Minibinder design against a Parcubacteria MgtE intracellular domain-containing protein

Target sequence: MSKQILADLIKEKLGIADLSVEEQEKILLRLEEQILRRATLDILESLPAGEKAELEAIISASDDETIVRFLREKLGVNLDEVMTKTANEHLADLTNSD

Starting binder, 67 residues: MSSSSARSAVEEILELMSRTEDPRERWPLLMLYLDLLTELVESLVPEQGGDIESFIRLVRAIFSFFQ

The target was a magnesium transporter MgtE intracellular domain-containing protein from the Parcubacteria group, possibly a single domain of it. The site was largely helical. The binder's second helix lay along target Ile27, Arg30, Leu31, Gln34 and Arg37, while its third covered a mostly hydrophobic surface including target Leu36, Thr40, Leu41, Ile59, Leu71 and Leu79. All structures and effects on binding were computed, and none was measured. The starting binder served as the first lead.

Candidate 1. Changing binder Pro23 to Gly, Trp27 to Tyr and Phe66 to Tyr gave predicted binding on par with the current lead, which was kept. In the second helix, Gly23 only grazed the target, as proline had, and Tyr27 preserved tryptophan's packing against target Leu19, Glu23 and Ile27. In the third, Tyr66 added hydrogen bonds to target Asp80.

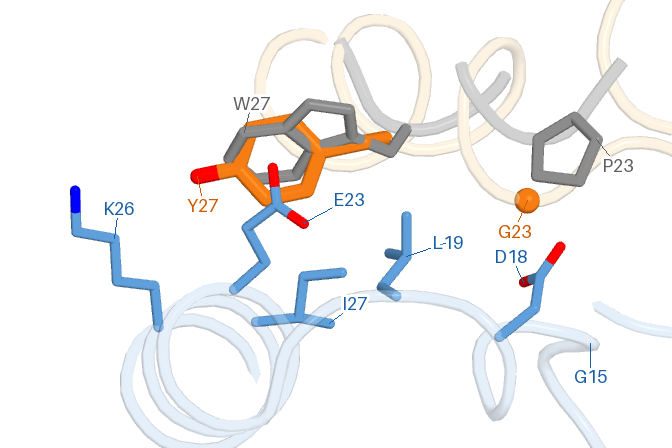
Trp27 to Tyr and Pro23 to Gly near target Leu19, Glu23 and Ile27, with old side chains gray, new ones orange and target residues blue. In every panel, a dashed line is a polar contact in that particular model; the discussion ignores those that don't recur across predictions.

Candidate 2. Replacing binder Phe55 with Arg, Ile62 with Met and Phe63 with Trp made predicted binding far weaker, and the set was dropped. The variant could not be placed reliably on the target. Phe55 had rested against target Arg37, Thr40, Leu41 and Leu44, a plausibly poor setting for another positive charge, while Ile62 and Phe63 had both touched target Leu36. No single replacement could be blamed.

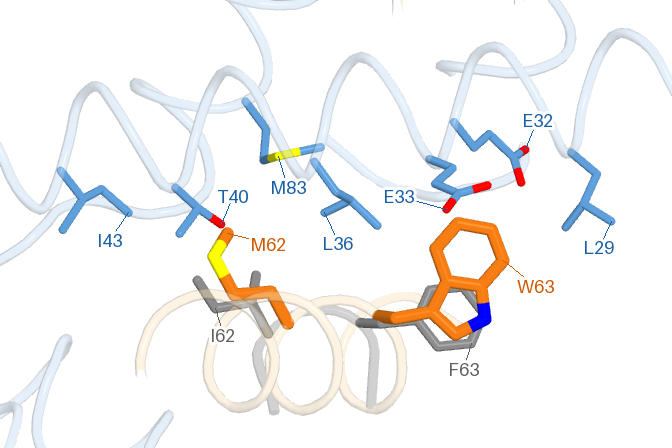
Ile62 to Met and Phe63 to Trp, with target Leu36, Thr40, Ile43 and Met83.

Candidate 3. For binder Phe66 to Tyr alone, the computed affinity held steady, so the lead stayed. The ring still lay against target Leu79 and Met83 and now hydrogen-bonded to the side chain and backbone of Asp80. Those bonds may only have repaid the cost of taking the polar groups out of water.

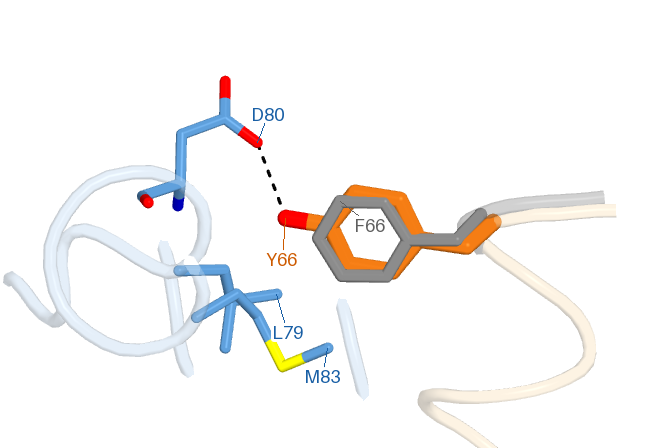
Phe66 to Tyr beside target Leu79, Asp80 and Met83.

Candidate 4. With binder Gln48 changed to Tyr, Phe55 to Met and Ser64 to Thr, modelled binding fell steeply, and none was retained. No dependable binding arrangement emerged. The replacements removed an amide that had hydrogen-bonded to target Glu45 and, again, the ring at position 55, whereas Ser64 had made little contact. Their effects could not be separated.

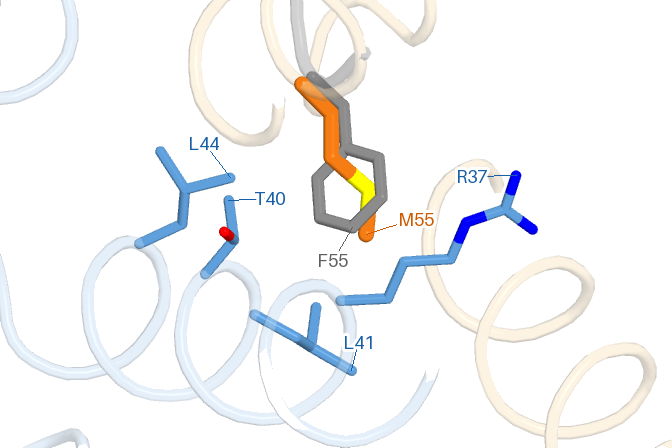
Phe55 to Met among target Arg37, Thr40, Leu41 and Leu44.

Candidate 5. Binder Ser64 to Arg seemed to do nothing for predicted binding and was not adopted. Serine had just brushed target Asp64, while arginine packed against it and formed a salt bridge. At the rim of an interface, competition from water can leave such a pair worth little.

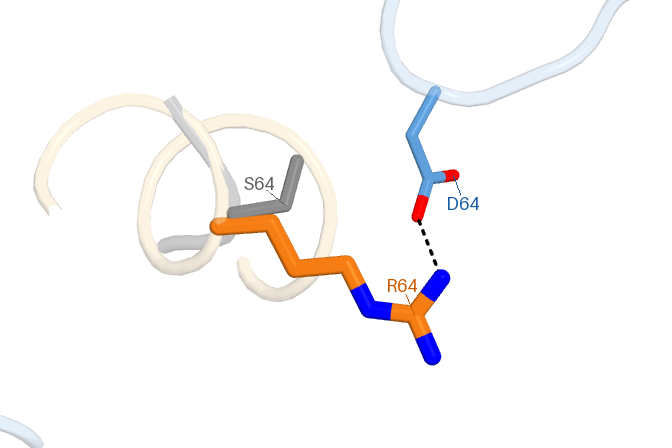
Ser64 to Arg next to target Asp64.

Candidate 6. The variant with binder Asp51 changed to Lys was expected to bind far more weakly than the current lead and was discarded. Its position on the target was uncertain. Asp51, in the loop before the third helix, had only skimmed target Glu56, where a positive charge might have seemed welcome. The contacts did not explain the loss, though aspartate may have stabilized the start of the helix.

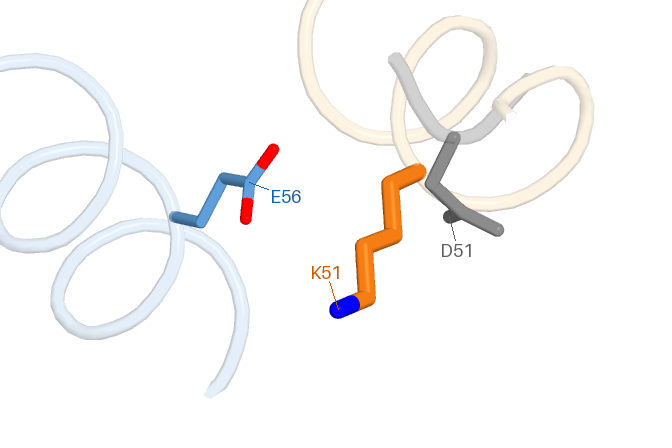
Asp51 to Lys near target Glu56, with the variant laid onto the earlier design's pose.

Candidate 7. On this prediction, binder Ser64 to Asn left binding essentially no different, and serine remained. The amide gave a hydrogen bond to target Asp64 where serine had made only glancing contact. As with arginine, a new polar link here appeared to add little.

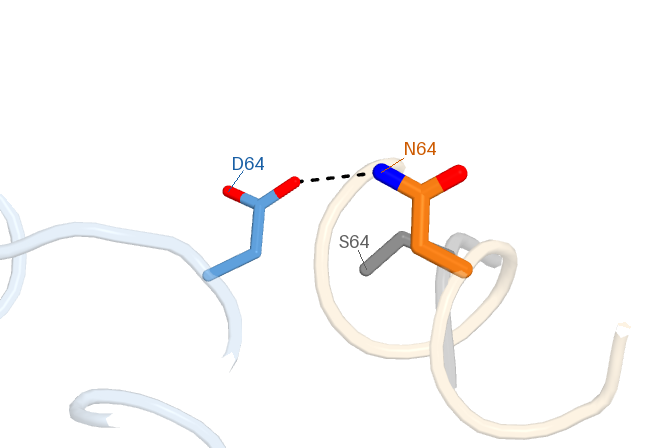
Ser64 to Asn next to target Asp64.

Candidate 8. For binder Phe55 to Leu, the predicted affinity declined sharply, and phenylalanine was kept. No trustworthy complex was obtained. Leucine was still hydrophobic, so the broad, flat ring was probably needed to cover target Arg37, Thr40, Leu41 and Leu44. That reading also fitted the earlier sets containing arginine or methionine here.

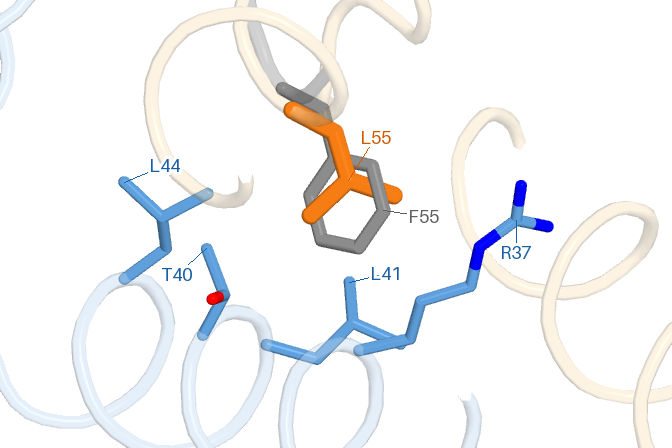
Phe55 to Leu among target Arg37, Thr40, Leu41 and Leu44.

Candidate 9. With binder Leu58 changed to Met, computed binding stayed level, and the lead was unchanged. The longer, flexible side chain kept leucine's contacts with target Thr40, Leu44, Ile59 and Leu71 and also reached Leu55. Binder Gln48 meanwhile exchanged its hydrogen bond to target Glu45 for one with Lys52. The pocket apparently accepted either hydrophobic shape.

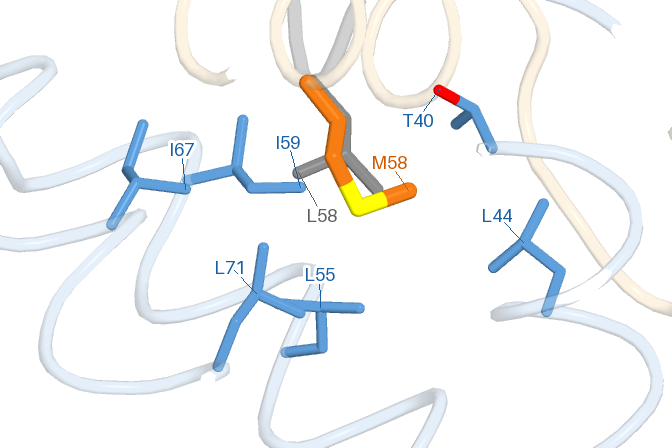
Leu58 to Met among target Thr40, Leu44, Leu55, Ile59 and Leu71.

Candidate 10. Changing binder Val41 to Ser, Leu58 to Met and Phe63 to Gly seemed to help predicted binding, and this became the current lead. Ser41 gave up valine's contact with target Leu41 but hydrogen-bonded to Arg37. Met58 extended leucine's packing to target Ile43 and Leu55, and Gly63 lost most of the contact with target Leu36. Since Met58 alone had been neutral, the gain probably involved one or both of the other replacements.

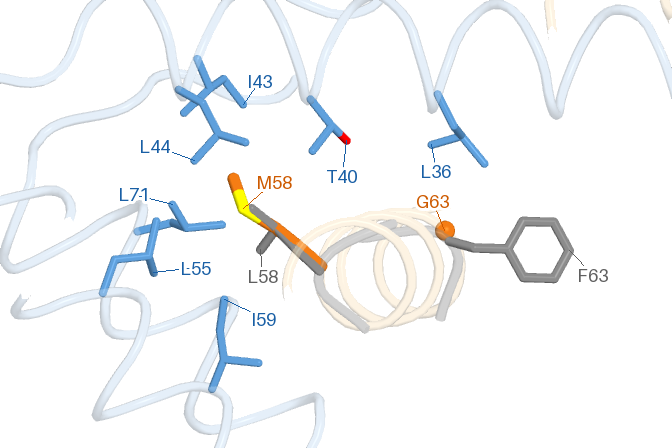
Leu58 to Met and Phe63 to Gly, with target Leu36, Ile43, Leu55 and Leu71.

Candidate 11. Changing binder Leu37 to Phe, Gln48 to Glu and Ile62 to Gln gave much weaker expected binding than the current lead, and the set was abandoned. The model found no convincing placement. Leu37 had packed against target Gln34, Gln48 had bonded to Glu45, and Ile62 had sat among Leu36, Leu71 and Leu79. Crowding, charge repulsion and burial of a polar group were all possible causes.

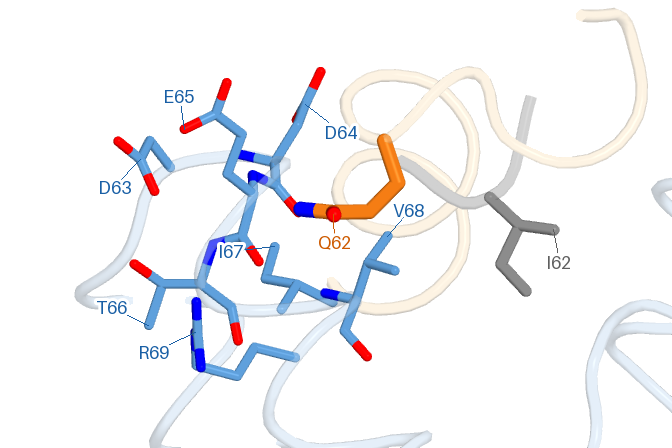
Ile62 to Gln with target Asp64, Ile67 and Val68, the variant laid onto the earlier design's pose.

Candidate 12. On this prediction, binder Ser54 to Asn made binding stronger, and it was carried forward. Early in the third helix, asparagine kept serine's packing against target Ile59 and reached Ser60 with a hydrogen bond. The longer polar side chain probably accounted for the gain, which came despite binder Arg57 losing its salt bridge to target Asp64.

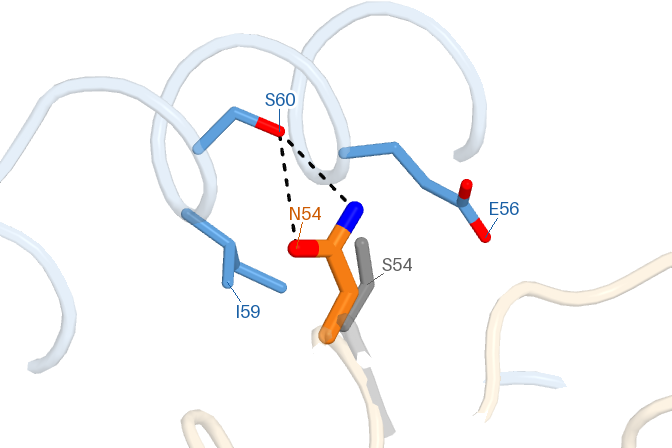
Ser54 to Asn near target Glu56, Ile59 and Ser60.

Candidate 13. For binder Thr38 to Ser, the modelled affinity declined, so threonine stayed. Serine preserved the hydrogen bond to target Gln34 and added one involving the backbone with Arg37, so the contacts did not account for the decline. Threonine's methyl group may have helped fill space or orient the hydroxyl.

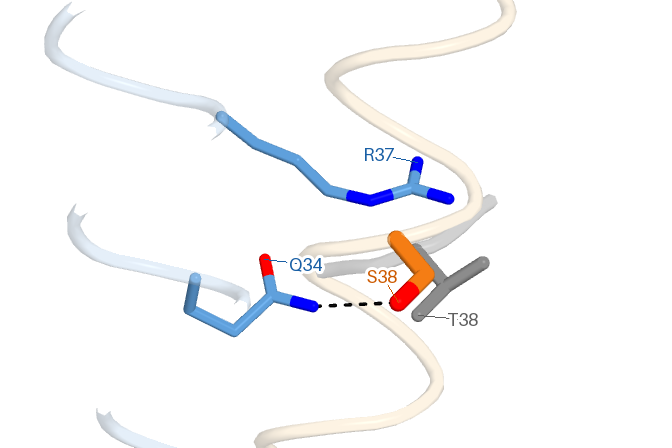
Thr38 to Ser beside target Gln34 and Arg37.

Candidate 14. With binder Leu34 changed to Phe, predicted binding rose, giving a new lead. This second-helix residue still packed against target Arg30 and Leu31, but now also reached Ile27 and made a backbone hydrogen bond with Gln34. The larger ring probably filled this patch more completely. Binder Trp27 also gained contact with target Lys26, while binder Leu14 lost touch with target Leu94.

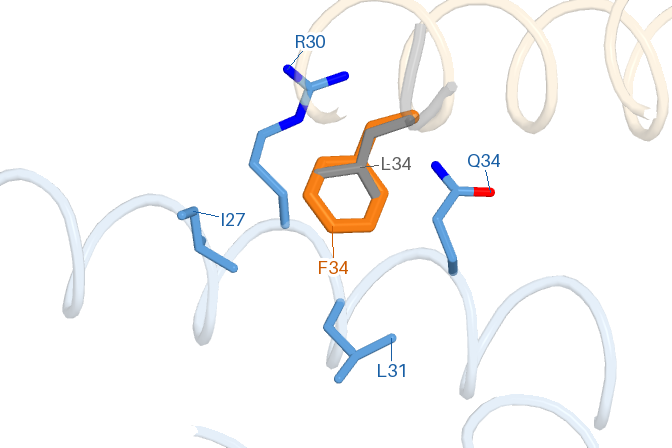
Leu34 to Phe among target Ile27, Arg30, Leu31 and Gln34.

Candidate 15. Changing binder Ile62 to Leu, Ser64 to Arg and Phe66 to Tyr seemed to do little to computed binding, and the lead was retained. Leu62 kept target Leu79 but traded Leu36 and Leu71 for Met83. Arg64 formed a salt bridge with target Asp64, and Tyr66 added hydrogen bonds with Asp80 and Arg72. Binder Phe65 shifted from target Arg72 and Leu79 toward Asp64 and Glu65, so gains and losses may have cancelled.

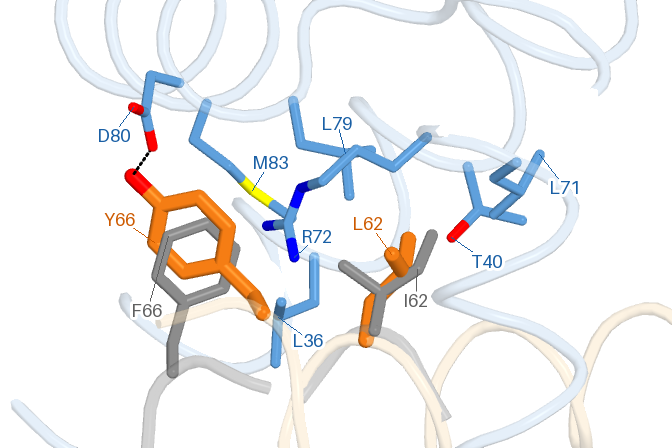
Ile62 to Leu and Phe66 to Tyr, with target Leu36, Leu71, Leu79, Asp80 and Met83.

Candidate 16. Binder Phe66 to Tyr, now alone on the current lead, was predicted to bind about as well as that lead and was not kept. Tyrosine preserved the packing against target Leu79, Asp80 and Met83 and added hydrogen bonds to Asp80 and the Leu79 backbone. Once more, the hydroxyl appeared dispensable.

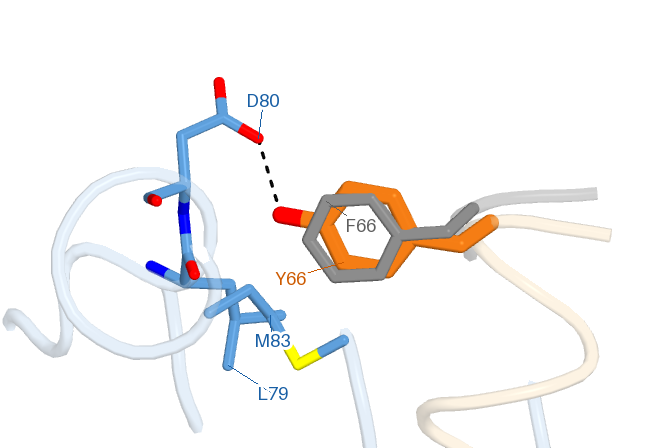
Phe66 to Tyr beside target Leu79, Asp80 and Met83.

The best design overall was candidate 14, carrying Leu34 to Phe, Val41 to Ser, Ser54 to Asn, Leu58 to Met and Phe63 to Gly. Its interface was modelled with confidence, and its predicted binding was far stronger than that of the starting binder.

Final binder: MSSSSARSAVEEILELMSRTEDPRERWPLLMLYFDLLTELSESLVPEQGGDIENFIRMVRAIGSFFQ

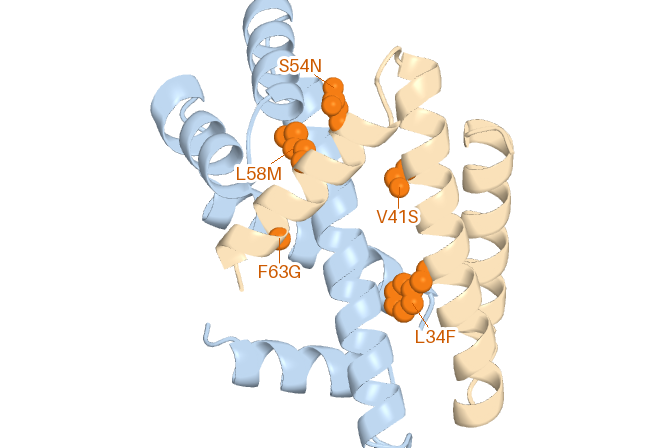
The whole final complex, with the target pale blue, the binder pale orange and side chains that differ from the start as orange spheres.

On the binder's third helix, the predictions favored a hydrophobic core: Phe55 over target Arg37, Thr40 and Leu41, methionine or leucine at 58, an aliphatic residue at 62 and aromatic rings at 65 and 66 near target Leu79. Beside that core, they preferred Asn54, which reached target Ser60. On the second helix, they favored Phe34 against target Ile27, Arg30 and Leu31, and Thr38 at target Gln34, while binder Asp35 and Glu42 paired with target Arg30 and Arg37. Ser41 and Gly63 were supported only as part of a group.

Extra polar bonds from binder positions 64 and 66 brought no predicted benefit. The replacements that the predictions argued against most clearly were those removing the Phe55 ring, reversing the charge of Asp51 or trimming Thr38 to serine.